# Editing an antibody against a Vibrio helix-turn-helix protein

The starting design is an antibody Fv that sits across the helices of an HTH psq-type domain-containing protein from Vibrio. All structures and outcomes here are computed predictions, not measurements, and real binding may differ.

Target: MLQKRTSGRPASDDKTIFAVYDQAKTYTNVSVAKQNGISLSTVSRFKRIVKNDPDRFQEYMTKEEYAVLKYKKDIKGK

Starting design: VH: QVQLQQSGPDVVRPGVSVKISCKGSGYTFTDYEMHWVKQSHAKSLEWIGVIYPGSGDTKYNQKFKGKAAITVDKSSSTAYLELARLTSEDSAIYYCASVSDLTAFQYWGQGTSVTVSS VL: DIVLTQSPATLSVTPGDSVSLSCRASQTVGMGLHWYQQKSHESPRLLIKYISFRNSGIPSRFSGSGSGTDFTLSINSVETEDFGMYFCQQDYELPYTFGAGTKLELK

Binder residues are marked HC (heavy chain) or LC (light chain) and numbered sequentially along each chain. Unmarked residues belong to the target.

The light chain lies along the target helix bearing E64, V68, Y71, K72 and I75. From CDR-H3, HC L102 nestles among K25, E65, V68 and L69, while HC D101 pairs with K51. CDR-H1 reaches N29 and K47. Each variant is made from the best design so far, called the reference, and compared with it.

## The light chain along the Y71 helix

LC Y92, in CDR-L3, rests against target Y71 and I75. What happens to binding with LC Y92F?

Result: Predicted binding stays put, and the reference stands. Phenylalanine keeps those contacts and also reaches K78, so the hydroxyl seems dispensable.

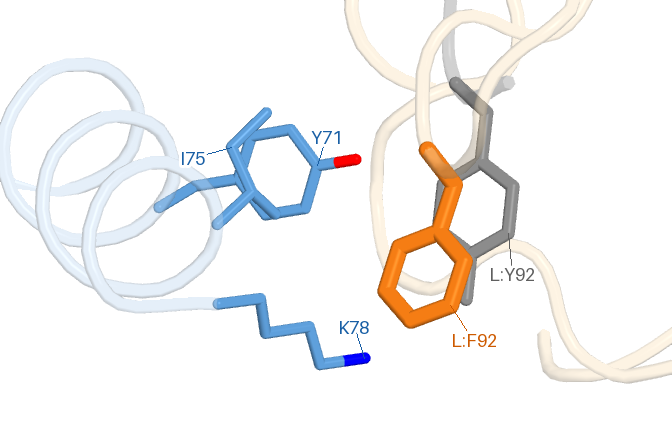
LC Y92F, with the old side chain in gray, the new one in orange and target Y71, I75 and K78 in blue. Only one of the repeated predictions is pictured each time, with dashes for its possible hydrogen bonds; the text counts only contacts that most of the models share.

LC G32, in CDR-L1, hydrogen-bonds to target Y71 through its backbone. Does binding drop with LC G32E?

Result: Yes, predicted binding drops sharply, and the edit is discarded. The antibody cannot be placed reliably on the target. Glycine may allow a close approach to Y71 that a side chain obstructs.

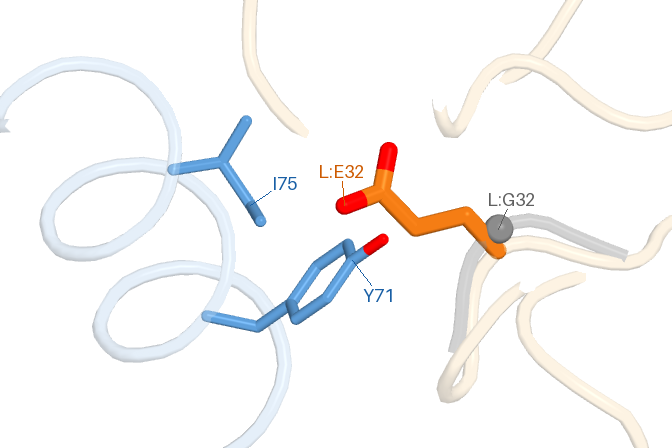
LC G32E laid onto the reference pose, beside target Y71 and I75.

LC Y50, in CDR-L2, lies against target V68, Y71 and K72. Does LC Y50W make the binder less effective?

Result: Yes, it is predicted to be far less effective, so tyrosine stays. No dependable binding arrangement emerges. The larger ring may be hard to accommodate against the helix, at least in this sequence background.

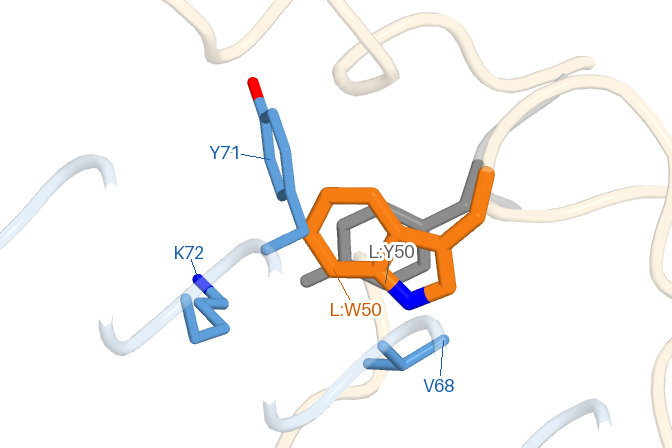
LC Y50W with target V68, Y71 and K72.

HC T103 grazes target K72, LC G32 bonds to Y71, and LC F53 covers E64 and V68. Should we expect HC T103Y with LC G32R/F53L to leave binding intact, or change it?

Result: The prediction changes greatly for the worse, and none of the edits is kept. With no trustworthy pose, there are no new contacts to read. Replacing LC G32 is again a suspect, though the other edits could contribute.

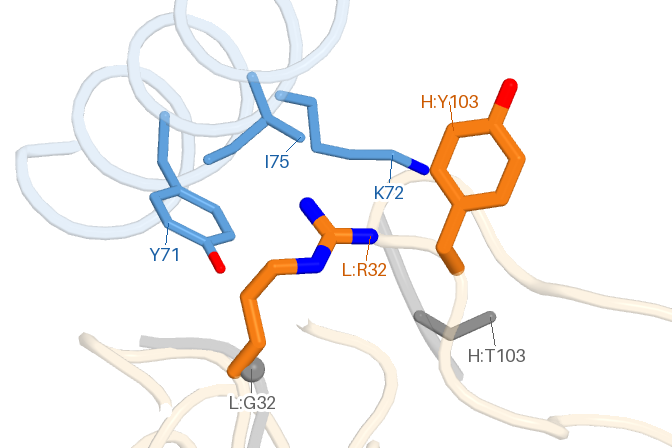
LC G32R and HC T103Y laid onto the reference pose, near target Y71, K72 and I75.

## The heavy-chain loops and their light-chain neighbors

HC D101 leans on target K51 and forms a salt bridge with it, while its backbone bonds to K72. What happens to binding if we introduce HC D101N?

Result: Modelled binding stays about the same, and aspartate remains. Asparagine only brushes Y21, K51, L69 and K72. The salt bridge may be worth little overall, as often happens when charges must give up water to pair.

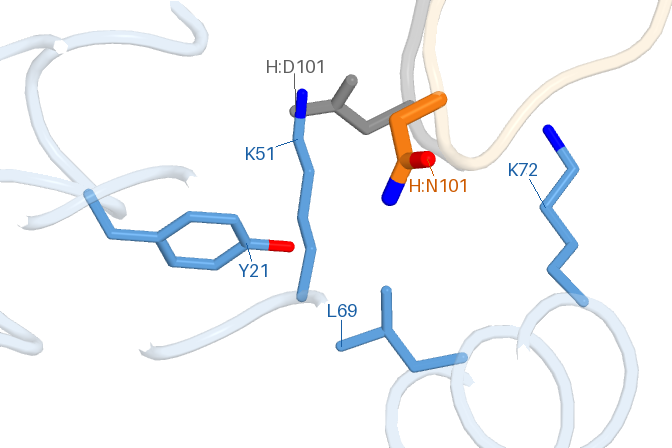
HC D101N among target Y21, K51, L69 and K72.

HC T28 touches and hydrogen-bonds to target N29, LC G30 skims Y71, and LC Y50 meets V68, Y71 and K72. Judge HC T28V with LC G30Y/Y50K: does binding drop?

Result: Yes, expected binding falls steeply, and the variant is set aside. The complex has no reliable geometry. Losing a hydroxyl, adding bulk at a glycine and trading a ring for a charge could each hurt, and their effects cannot be separated here.

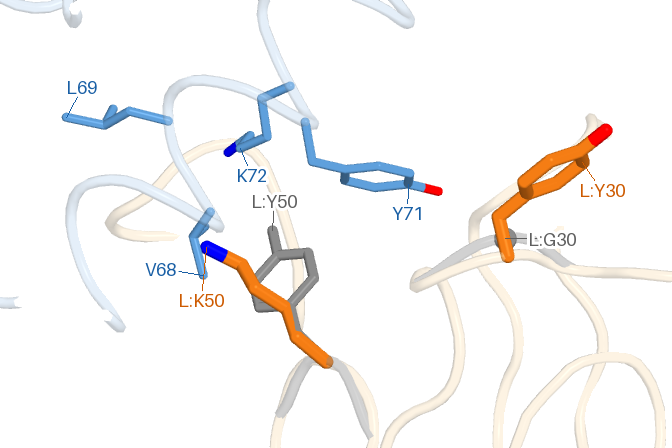
LC G30Y/Y50K laid onto the reference pose, with target V68, L69, Y71 and K72.

HC G26, in CDR-H1, makes only glancing contact with the target's T28. Does HC G26Y render the binder less effective?

Result: No, it is predicted to be more effective, and this variant becomes the reference. The tyrosine has no persistent contact with the target, so the contacts do not explain the gain.

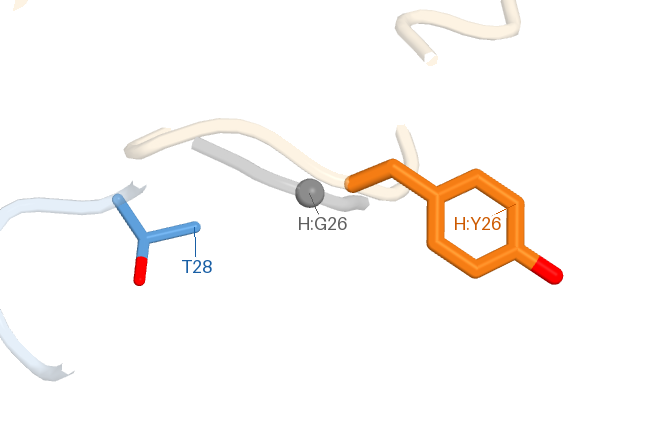
HC G26Y with target T28.

HC T103, in CDR-H3, lightly touches target K72. Should HC T103S leave binding intact, or change it?

Result: Computed binding is left intact, and the reference is unchanged. The serine's backbone bonds to K72 and LC Y92 reaches K78, while LC K49 loses a salt bridge to E64. These shifts may offset one another.

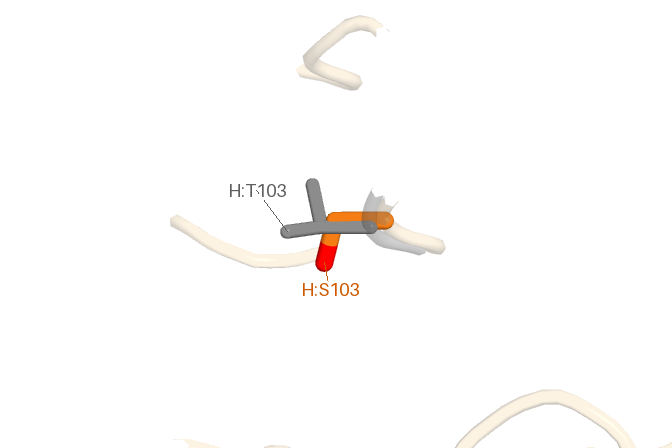
HC T103S, with no target residue near enough to draw.

## The loops around Y71

LC G30 skims target Y71, LC Y50 now rests on V68 and Y71, and LC Y92 meets Y71 and I75. What happens to binding with LC G30S/Y50W/Y92R?

Result: Predicted binding decreases, so the variant is dropped. Each new side chain lies against Y71, LC R92 adds a backbone bond to it, and LC M31 reaches V68. Across the interface, however, HC T28 and HC D31 lose contacts with N29, which suggests a shift at the heavy chain's expense. LC W50 keeps tyrosine's contacts here, so tryptophan can fit in some settings.

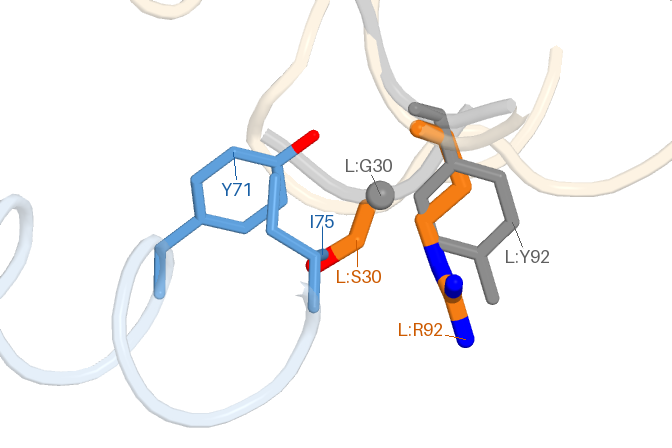
LC G30S/Y92R beside target Y71 and I75.

HC Y32 just reaches target A24, HC K59 has no lasting target contact, and LC G32 bonds to Y71. Does binding drop with HC Y32I/K59Y and LC G32I?

Result: Yes, modelled binding drops heavily, and the reference stands. No convincing pose is found. The cause is not isolated, but acidic, basic and hydrophobic replacements of LC G32 have all accompanied large losses, consistent with a lack of room.

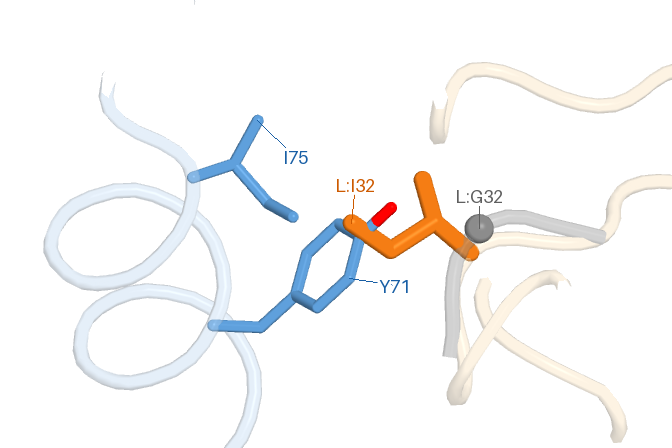
LC G32I laid onto the reference pose, near target Y71 and I75.

## CDR-H3 between the helices

HC L102 sits among target K25, E65, V68 and L69. Does HC L102Y make the binder less effective?

Result: Yes, it is predicted to be less effective, and leucine stays. Tyrosine loses that packing and merely grazes K72. The hollow, lined by hydrophobic residues and the carbon stems of charged ones, probably suits leucine better than a long ring with a polar tip.

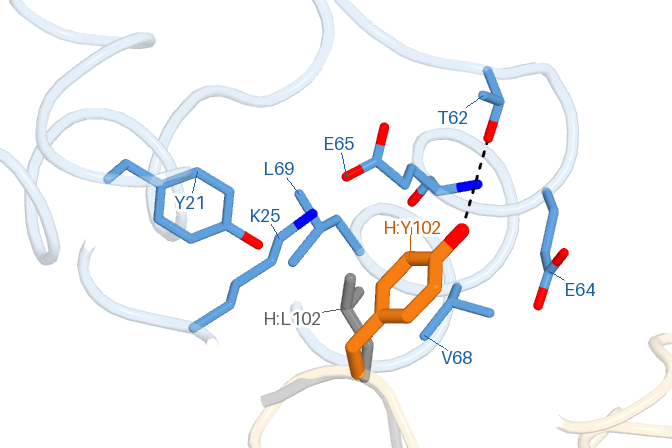
HC L102Y with nearby target residues, including K25, E65, V68 and L69.

HC D101 holds target K51 with its side chain and K72 with its backbone. Should we expect HC D101G to preserve binding, or change it?

Result: Predicted binding changes for the worse, and the edit is not kept. Glycine retains the K72 bond but loses K51. Although LC Y50 gains contact with K72, HC S100 loses its bond there, HC L102 leaves K25, and HC T28 no longer nestles against N29. Since asparagine is tolerated, lost bulk or a looser loop is a likelier cause than lost charge.

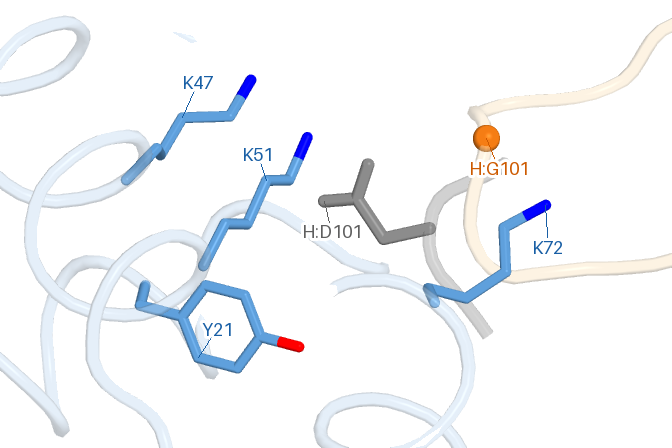
HC D101G with target Y21, K47, K51 and K72.

HC S100 hydrogen-bonds to target K72 through its backbone. What does HC S100T do to binding?

Result: Computed binding increases, and the edit joins HC G26Y in the reference. Threonine keeps the same bond. LC Y92 trades its packing against Y71 and I75 for backbone bonds to Y71 and K78, and LC K49 loses its salt bridge to E64. The branched side chain may steady the loop, though the contacts give no clear explanation.

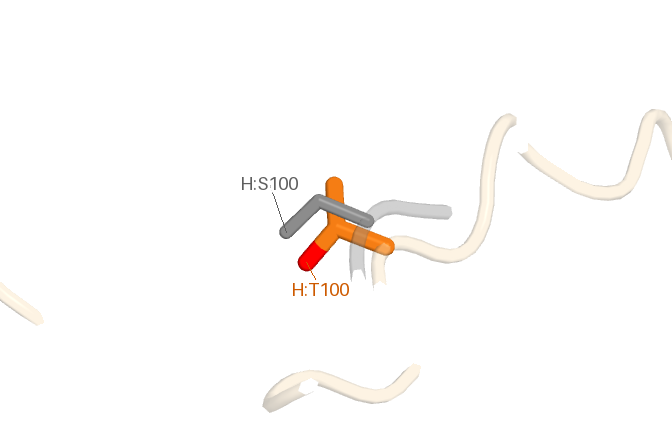
HC S100T, with no target residue within drawing range.

In this reference, the backbone of HC T103 bonds to target K72. Judge HC T103S in this setting: does binding drop?

Result: No, it is predicted to hold steady, and threonine remains. Serine preserves the bond, and LC Y92 regains I75. Threonine's methyl group appears to matter little in either background.

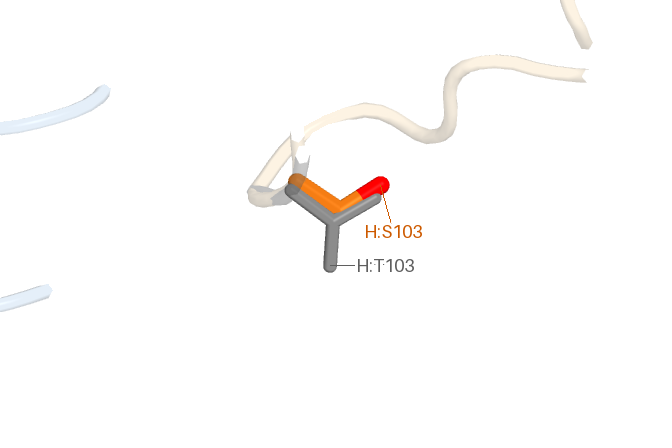
HC T103S, shown without target residues because none is close enough.

## CDR-L3 and CDR-L1 near the target's C-terminus

LC Y92 now uses its backbone to bond to target Y71 and K78. Does LC Y92S render the binder less effective?

Result: No, it is predicted to be about equally effective, leaving the reference as it is. Serine keeps the Y71 bond and loses the K78 one, suggesting that the ring is not essential.

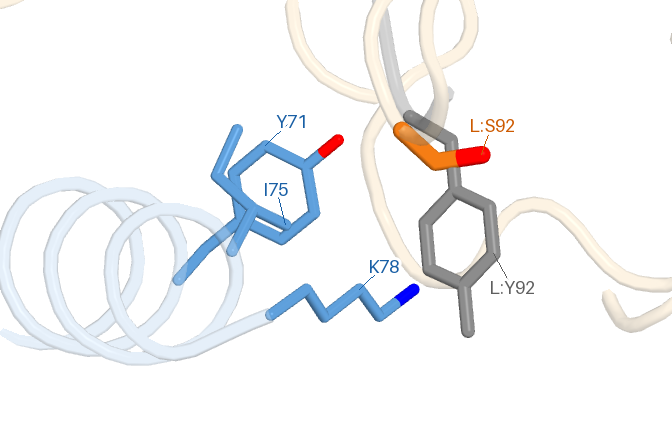
LC Y92S beside target Y71, I75 and K78.

Starting again from LC Y92 and its backbone bonds to Y71 and K78, should LC Y92L leave binding intact, or change it?

Result: Expected binding remains intact, and tyrosine stays. Leucine keeps the backbone bond to Y71 and also rests against it. Similar outcomes with phenylalanine, serine and leucine point to a permissive position.

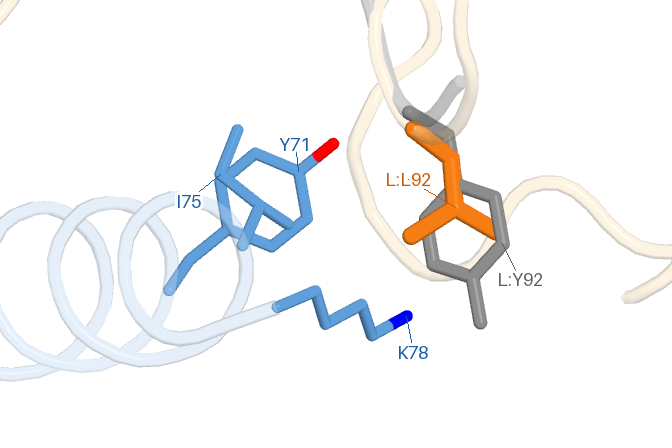
LC Y92L beside target Y71, I75 and K78.

HC A104 and LC G30 have no consistent target contact in this reference, and LC V29 only brushes Y71. What happens to binding with HC A104S and LC V29I/G30S?

Result: Predicted binding increases, and all three edits are carried forward. LC S30 settles against Y71, LC I29 still only brushes it, and HC S104 makes no stable contact. Elsewhere, LC Y92 meets I75 and LC E93 forms a salt bridge with K78. A closer light-chain fit is plausible, but no single edit can take the credit.

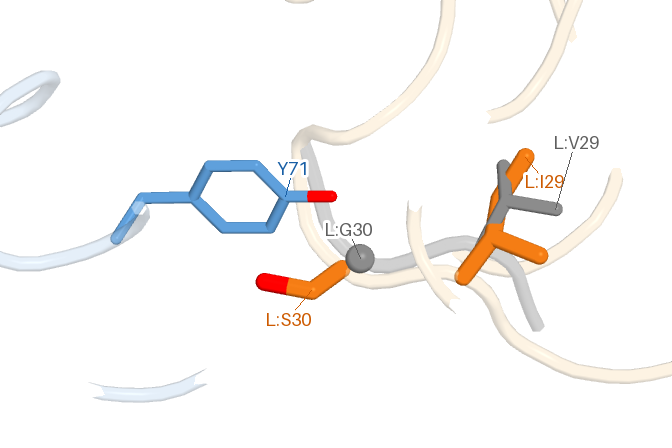
LC V29I/G30S next to target Y71.

## The whole interface

This last reference is the best design overall, carrying HC G26Y/S100T/A104S and LC V29I/G30S. It is predicted to bind far better than the start, with moderate confidence in the modelled interface.

Final design: VH: QVQLQQSGPDVVRPGVSVKISCKGSYYTFTDYEMHWVKQSHAKSLEWIGVIYPGSGDTKYNQKFKGKAAITVDKSSSTAYLELARLTSEDSAIYYCASVTDLTSFQYWGQGTSVTVSS VL: DIVLTQSPATLSVTPGDSVSLSCRASQTISMGLHWYQQKSHESPRLLIKYISFRNSGIPSRFSGSGSGTDFTLSINSVETEDFGMYFCQQDYELPYTFGAGTKLELK

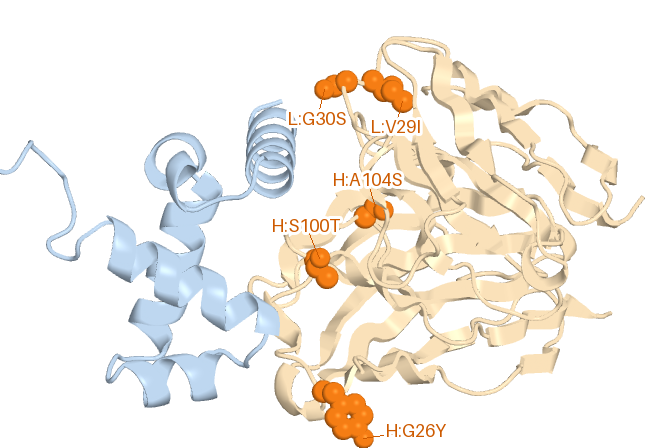
The final complex, with the target in pale blue, the binder in pale orange and side chains that differ from the start as orange spheres.

The predictions favor a light chain fitted closely around target V68 and Y71. LC S30, M31, Y50 and D91 surround Y71, while LC F53 covers E64 and V68. Glycine is favored at LC 32 and tyrosine at LC 50, whereas LC 92 accepts aromatic, aliphatic or small polar side chains.

In CDR-H3, they favor leucine at HC 102, aspartate or asparagine at HC 101, and threonine over serine at HC 100. Either threonine or serine serves at HC 103. The loop holds target K72 through its backbone, so its shape probably matters. At the edges, HC T28 meets N29, and acidic HC D31 and LC E93 pair with K47 and K78, though none is tested alone. Tyrosine is also favored at HC 26, despite lacking a lasting contact.

The predictions argue against adding a side chain at LC 32, putting tryptophan at LC 50 or tyrosine at HC 102, and stripping HC 101 to glycine. They favor preserving this snug core and making mostly modest edits around it.